# Side-chain variation in a minibinder against an ArsD family protein

The starting design is a 68-residue minibinder that lays two helices and their connecting loop against a bacterial protein of the ArsD arsenic metallochaperone family. All structures and binding outcomes here are computed, and none has been tested by experiment.

Target sequence: MSEQKTAKIFTMEKQFPCGEQSTCCGSIGQDEQEVSSLKKAIEDLGLEVQVYDIQKMNNPQDNPQVFKLLSSFGNKIVPVITIDDEVACMGQSATADVVSAIKSKL

Starting design: GPYFDGIDLSELDDDIAIYLRVLRKNRAMPKLKLEIFLERTKEKAKRNNYSATYRRLIRDLEEFIAQQ

Folding the sequences together gives this model.
Amino acid sequence: MSEQKTAKIFTMEKQFPCGEQSTCCGSIGQDEQEVSSLKKAIEDLGLEVQVYDIQKMNNPQDNPQVFKLLSSFGNKIVPVITIDDEVACMGQSATADVVSAIKSKL
Amino acid sequence: GPYFDGIDLSELDDDIAIYLRVLRKNRAMPKLKLEIFLERTKEKAKRNNYSATYRRLIRDLEEFIAQQ
């Protein structure tokens, strides 16, 4: 059996830059339910899934591509998903869109 | 589609190249996020003296966004 691939989900706690009542800015990040849905959907593809909080990332060597993207584009690009440390998609909040993008990397 | 064809990723800054690689494979990116990418690409293009590669990328991004 070939080794199992690892997906990593880089996200942050959901925030509302303009407040929850505003329709202008929307939200940044994912809540626990959204992360659980992403994790489950990716696990169903046969991948091991790890979840990381970008607000706790202090070492660029851990995930150089993700760190570079966050430094350049800010936290609006979460969730960032890697497959074996290669960025597969970013900025897709709908689970179906994430699954579709990941399948193209498998 | 015809967008981004022939753009050599090695001629772009690493952050732009990674984003473009992902965009080529996933066209369901929200317009607001594409506009952020375009703005950052223009900043990088200026620092690179508007190389032919950056000019082509900007043109393709503007056309792609206009169709969204």

On the binder's first helix, Asp14 forms a salt bridge with target Lys68, Asp15 hydrogen-bonds to target Ser72, and Arg21 pairs with target Glu86. Binder Ile18, Tyr19 and Val22 cover a nonpolar surface that includes the target's Leu69, Phe73, Val87 and Met90. From the second helix, Lys33 hydrogen-bonds to the target backbone, while Phe37 and Arg40 rest on Phe73. Throughout, the binder residues discussed are numbered 40 or below, and the target residues 65 or above.

## 1. I18L/R40K

With I18L/R40K, computed binding goes up, and this variant becomes the working design. Leu18 keeps the isoleucine's contacts with target Gln65 and Leu69 but leaves Val87. Lys40 lies on target Phe73 as the arginine did and adds a hydrogen bond to the Ser72 backbone. Binder Met29 and Ile36 also gain packing, so the benefit may be distributed, and neither mutation can be credited alone.

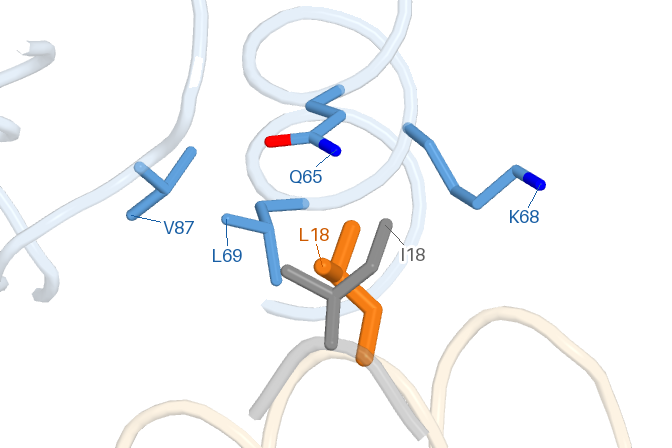
I18L is shown with target Gln65, Lys68, Leu69 and Val87, with the old side chain gray, the new one orange and target residues blue. Dashes in these pictures mark polar contacts in a single prediction; the discussion ignores those that don't recur across predictions.

## 2. R21Q/K33Y/I36Y

R21Q/K33Y/I36Y sends computed binding sharply down. The variant cannot be placed reliably on the target, so only the former contacts offer clues. Arg21 supplied a positive charge near target Glu86, Lys33 hydrogen-bonded to the backbone of target Lys76, and Ile36 packed against that same residue. Two neighbouring tyrosines may be too bulky here.

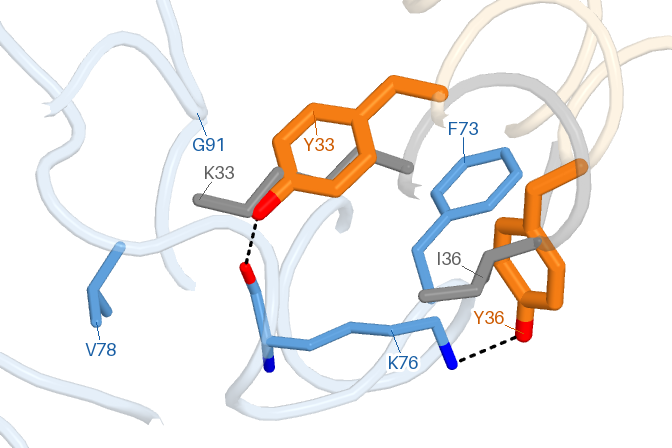
K33Y and I36Y are shown with target Phe73, Lys76, Val78 and Gly91.

## 3. D15T

The single mutation D15T lowers computed binding steeply, leaving no dependable bound model. Asp15 had packed against target Lys68 and Ser72 and hydrogen-bonded to the serine. Threonine is uncharged and branches close to the backbone, so it probably reproduces neither the carboxylate's hydrogen-bond geometry nor its attraction to the lysine.

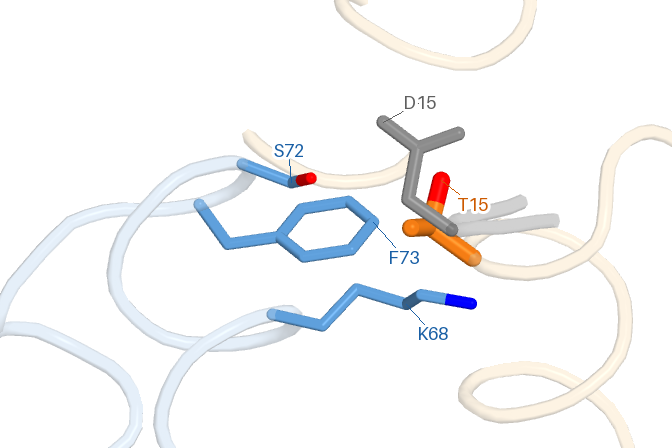
D15T is shown beside target Lys68, Ser72 and Phe73.

## 4. K25G/K33T

Computed binding rises with K25G/K33T, and both mutations are carried forward. Lys25 sat close to target Lys105, a likely source of repulsion; Gly25 removes that charge and makes a backbone hydrogen bond to target Ser104. Thr33 gives up the hydrogen bond to the target's Lys76 backbone and only grazes Met90 and Gly91, while binder Ile36 gains Phe73. Relief of repulsion is a plausible cause, though it is not isolated.

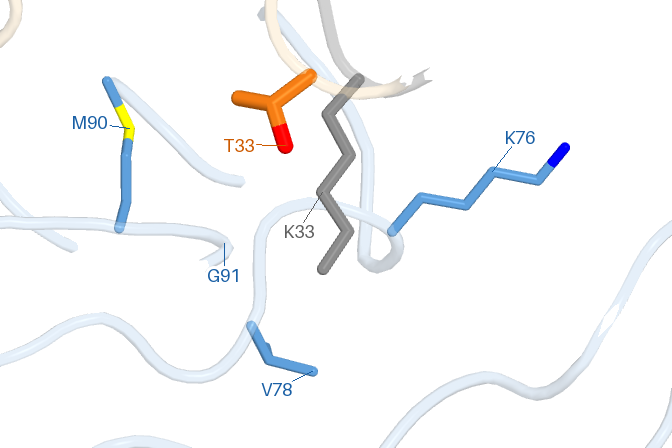
K33T is shown among target Lys76, Val78, Met90 and Gly91.

## 5. Y19I

Y19I raises computed binding and joins the working design. The tyrosine touched target Leu69, Phe73 and Met90, whereas isoleucine keeps only Phe73 and Met90. Binder Thr33 now settles onto Met90, and Phe37 eases away from Phe73. A smaller aliphatic side chain may let the helices seat better on this nonpolar patch, even though it covers less of the patch itself.

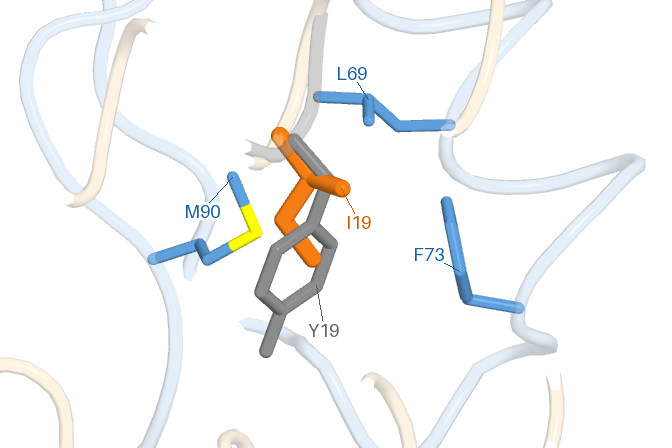
Y19I is shown with target Leu69, Phe73 and Met90.

## 6. E11K/K40E

Under E11K/K40E, computed binding goes down, and the pair is set aside. Position 11 has no persistent target contact with either side chain. Glu40 stays on target Phe73 but loses the hydrogen bond to the Ser72 backbone, and the salt bridge from binder Arg21 to target Glu86 disappears. These losses may contribute, but the two charge reversals cannot be separated.

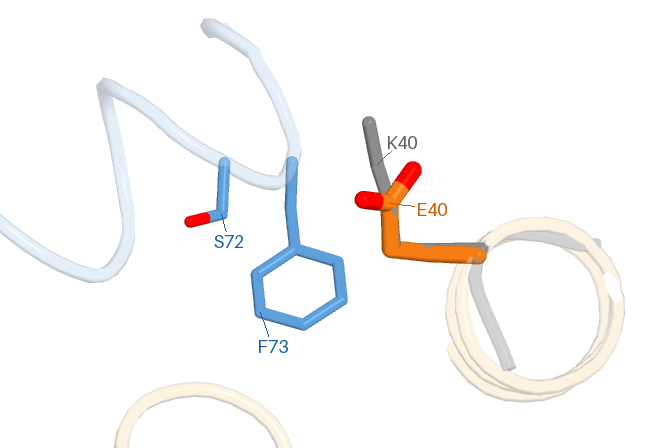
K40E is shown next to target Ser72 and Phe73.

## 7. D15Y/A28H/I36F

D15Y/A28H/I36F causes a large fall in computed binding, and no trustworthy complex emerges. Rings replace three interface residues: Asp15 at target Lys68 and Ser72, Ala28 at Ser93 and Asp97, and Ile36 against Phe73, Lys76 and Ile77. Given the D15T result, losing the aspartate could be sufficient, although crowding may add to the damage.

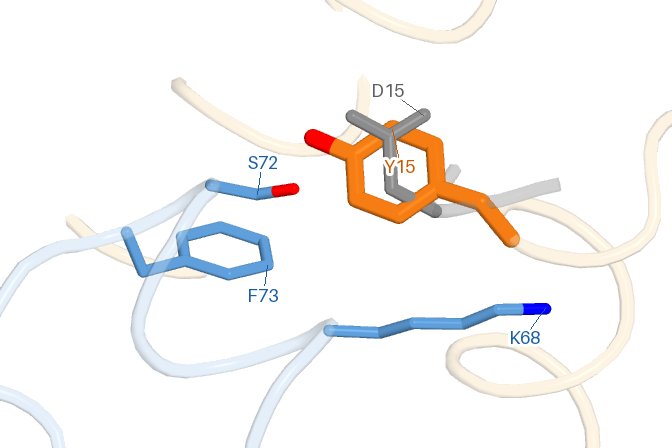
D15Y is shown with target Lys68, Ser72 and Phe73.

## 8. D14P/I16G/F37P

Computed binding drops heavily with D14P/I16G/F37P, and the binder's placement becomes uncertain. The mutations remove the side chains that formed a salt bridge with target Lys68 (Asp14) and lay on or near Phe73 (Ile16 and Phe37). Proline lacks a backbone amide hydrogen and glycine favors flexibility, so the helices themselves may also be weakened.

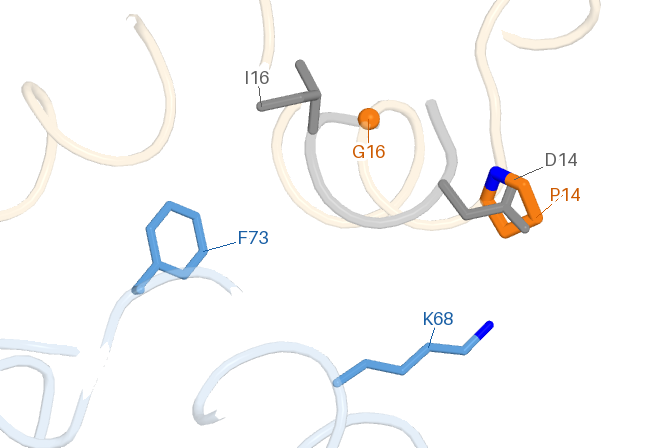
D14P and I16G are shown with target Lys68 and Phe73.

## 9. L18I/T33V

L18I/T33V leaves computed binding about level, so the working design keeps Leu18 and Thr33. Ile18 adds target Lys68 to the contacts with Gln65 and Leu69, and Val33 reaches target Ile77 as well as Met90, while binder Gly25 loses its hydrogen bond to Ser104. Either these similarly sized replacements are both tolerated or their effects cancel.

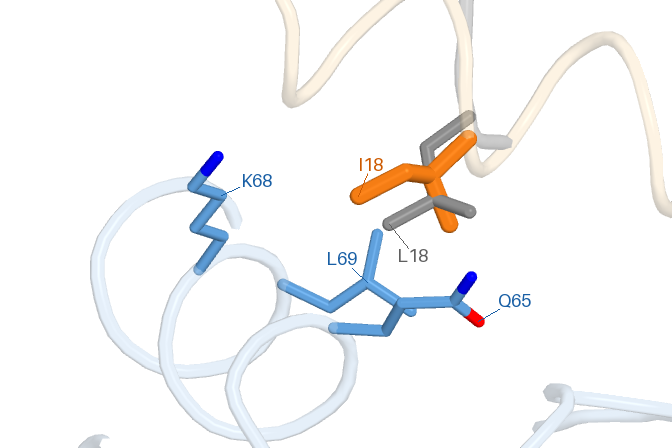
L18I is shown against target Gln65, Lys68 and Leu69.

## 10. N26D/I36P

N26D/I36P takes computed binding far down. Asn26 rested on target Ala101, which Asp26 hardly reaches. Pro36 retains target Phe73 but loses Lys76 and Ile77, and it probably distorts the second helix. The disturbance extends to the first helix, where Asp14 stops packing on target Lys68 and Asp15 releases Ser72.

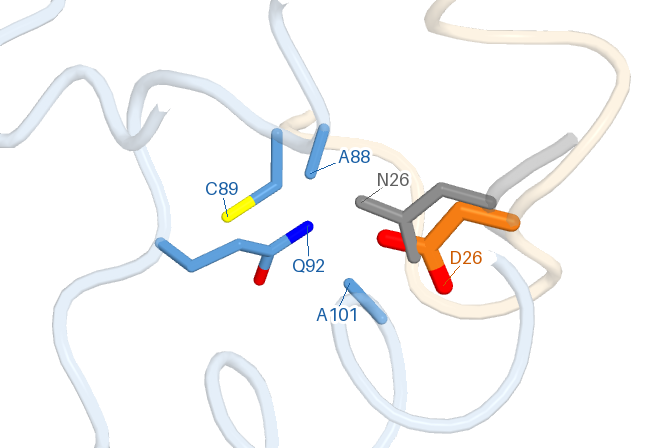
N26D is shown near target Ala88, Cys89, Gln92 and Ala101.

## 11. I19A/F37M/K40E

With I19A/F37M/K40E, computed binding goes up, and all three mutations enter the working design. Ala19 keeps target Phe73 while giving up Met90, and flexible Met37 packs on the Phe73 ring that Phe37 only brushed. Glu40 remains on Phe73 without the hydrogen bond to Ser72.

That bond and the binder's Arg21 salt bridge are lost just as in variant 6, so neither is indispensable. A better fit around Phe73 may outweigh their loss, but the individual contributions are unresolved.

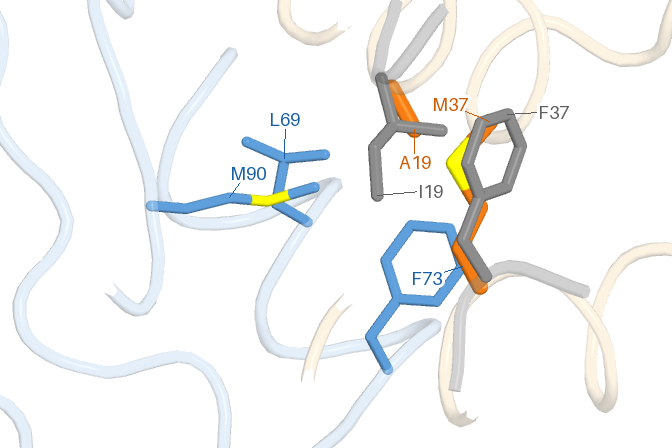
I19A and F37M are shown with target Leu69, Phe73 and Met90.

## 12. I16Y/A19T

A steep decline in computed binding follows I16Y/A19T. Both Ile16 and Ala19 packed against target Phe73, and their larger replacements yield no reliable bound arrangement. Since position 19 has already accommodated isoleucine and tyrosine, Tyr16 is the likelier cause, although the room at 19 may have changed with Met37 present.

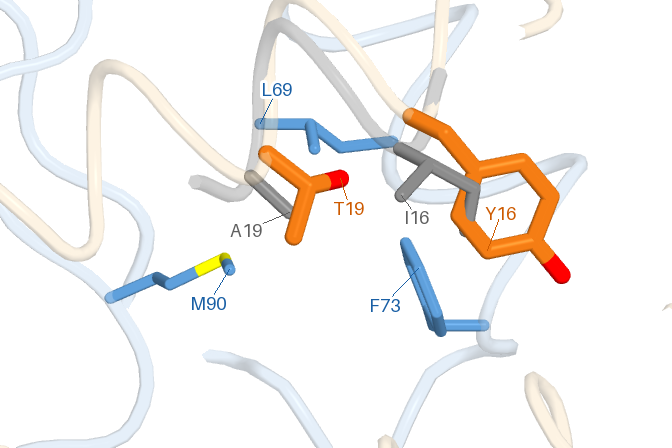
A19T and I16Y are shown beside target Leu69, Phe73 and Met90.

## 13. D15V/L18V/T33W

D15V/L18V/T33W greatly reduces computed binding. Val15 still touches target Lys68 and Ser72 and adds Phe73, but its side chain cannot hydrogen-bond to the serine. Val18 exchanges target Lys68 for Val87, and Trp33 stays on Met90 while binder Met29 leaves it. The result is consistent with nonpolar contact being a poor substitute for Asp15, though the other mutations may share responsibility.

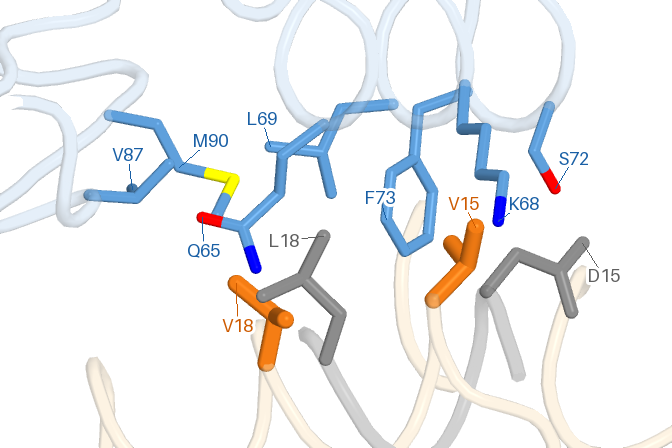
D15V and L18V are shown with target residues including Lys68, Leu69, Ser72 and Val87.

## 14. I16M/I36M

Computed binding is much lower with I16M/I36M. Met16 preserves the contact with target Phe73, but Met36 holds only Lys76, losing Phe73 and Ile77. Binder Asp14 and Thr33 also lose their packing. Hydrophobicity alone appears insufficient, and the compact, branched shape of isoleucine probably matters at one or both positions.

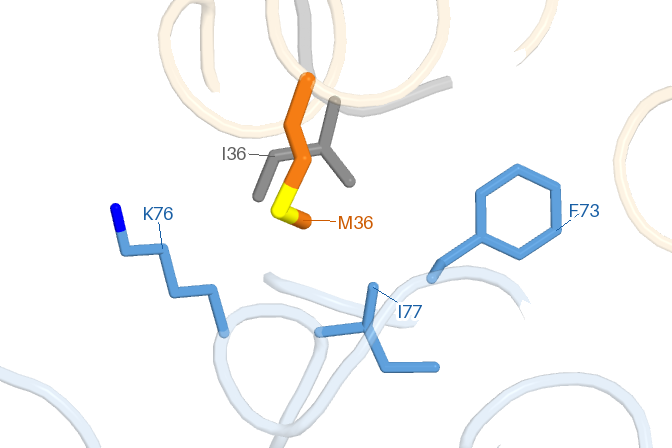
I36M is shown against target Phe73, Lys76 and Ile77.

## 15. L18Y/G25L/P30N

L18Y/G25L/P30N brings computed binding down by a wide margin. Tyr18 leaves target Lys68 and hydrogen-bonds to the Val87 backbone, Leu25 packs on target Lys105, and Asn30 trades the proline's Gly91 contact for a hydrogen bond to the Gln92 backbone. These new interactions do not explain the decline. Lost packing on Lys68, which binder Asp14 also vacates, or a less rigid loop might account for it.

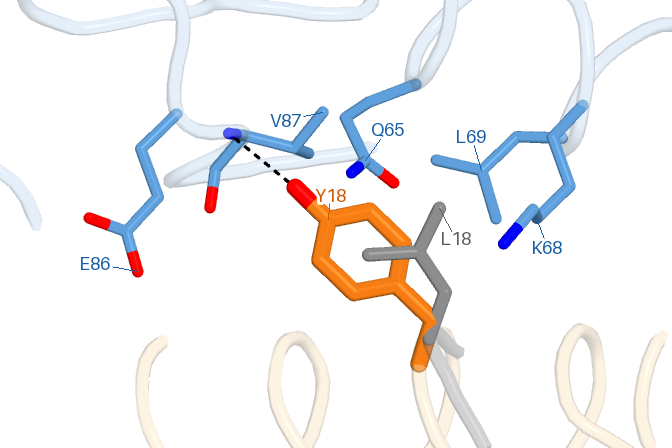
L18Y is shown with target Gln65, Lys68, Leu69, Glu86 and Val87.

## 16. L18V/N26K/P30H

For L18V/N26K/P30H, computed binding falls sharply. Val18 again shifts from target Lys68 to Val87. In the loop, Lys26 loses target Ala101, His30 fails to reproduce the proline's packing on Gly91 and Gln92, and Ala28 loses its backbone hydrogen bond to Gln92. Loosening of the loop is a reasonable explanation, although a cost from the shorter Val18 cannot be excluded.

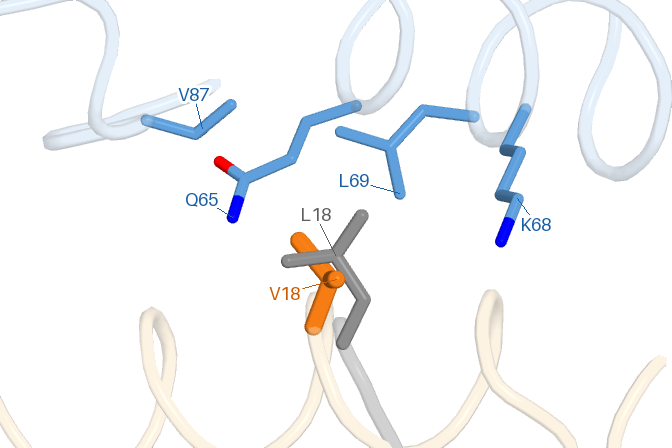
L18V is shown among target Gln65, Lys68, Leu69 and Val87.

## 17. D15N/A28E

D15N/A28E produces a large drop in computed binding. The contacts explain little: Asn15 keeps the aspartate's packing and its hydrogen bond to target Ser72, Glu28 keeps the backbone hydrogen bond to target Gln92, and only the packing of binder Asp14 on Lys68 is lost. Electrostatics may be responsible, since a negative charge is removed beside Lys68 and another is added at a position that earlier touched target Asp97.

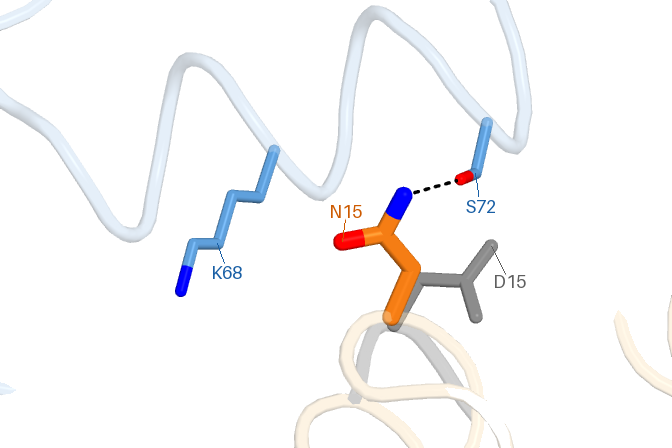
D15N is shown next to target Lys68 and Ser72.

## 18. D14Q/P30L

Computed binding goes far down with D14Q/P30L, and no binding mode is predicted with confidence. Asp14 had placed a carboxylate against target Lys68, and Pro30 had rested on Gly91 and Gln92. Glutamine removes the charge and leucine removes the proline's backbone constraint, so two separate parts of the interface may weaken together.

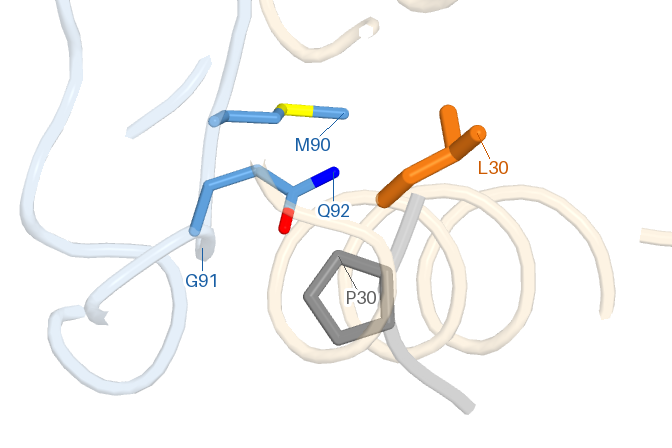
P30L is shown with target Met90, Gly91 and Gln92, with the variant superimposed on the earlier design's pose.

## 19. A19G

After A19G, computed binding is essentially unchanged, and the working design retains alanine. Without the methyl group that touched target Phe73, Gly19 only skims Leu69, Phe73 and Met90, while binder Met37 gains contact with Met90. Position 19 appears to need little side chain in this setting, perhaps because the methionine compensates.

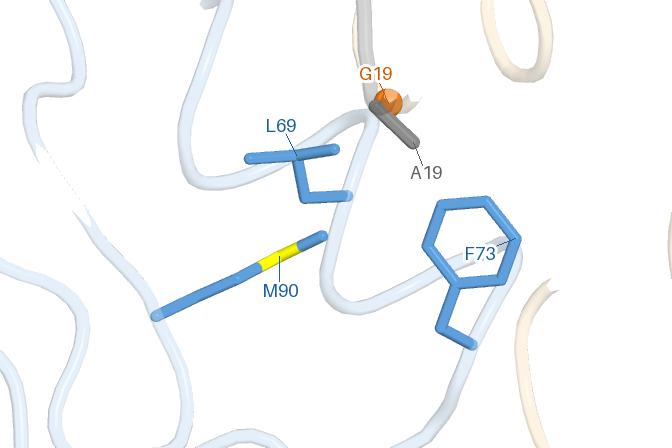
A19G is shown with target Leu69, Phe73 and Met90.

## The final design and the target's preferences

The best design in the series is variant 11, which differs from the start by I18L/Y19A/K25G/K33T/F37M/R40E. Its computed binding is far above that of the starting design, and its interface is predicted with confidence.

Final design: GPYFDGIDLSELDDDIALALRVLRGNRAMPKLTLEIMLEETKEKAKRNNYSATYRRLIRDLEEFIAQQ

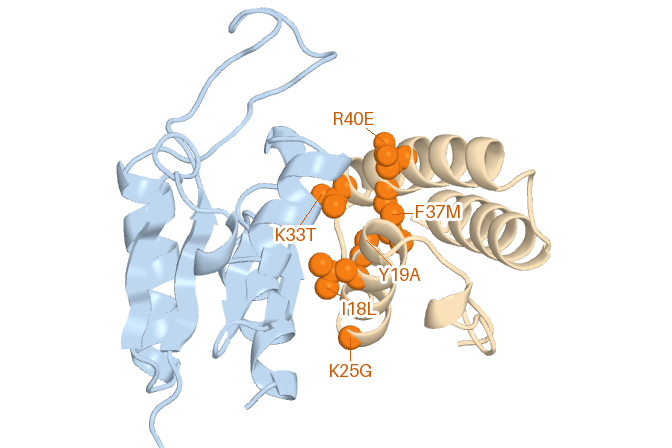
The final complex is shown with the target pale blue, the binder pale orange and side chains that differ from the start as orange spheres.

The predictions favor a binder that surrounds target Phe73 with nonaromatic side chains: isoleucine at 16 and 36, methionine at 37 and a small residue at 19, with Glu40 also touching the ring. Beside this cluster, target Lys68 and Ser72 are best met by aspartates at 14 and 15, the evidence being firmest for Asp15. Leucine or isoleucine at 18 covers target Gln65 and Leu69, and threonine or valine at 33 suits Met90. Gly25 avoids a like charge near target Lys105, while Asn26, Ala28, Met29 and Pro30 hold the loop against Ala101 and the stretch from Met90 to Gln92.

The same predictions disfavor replacing Asp15 or Pro30, putting proline into the contact helices, and placing aromatic rings at 16 or 36, although most of these lessons rest on combined mutations. Across the series, side-chain shape and local charge appear to be better guides than added contacts alone.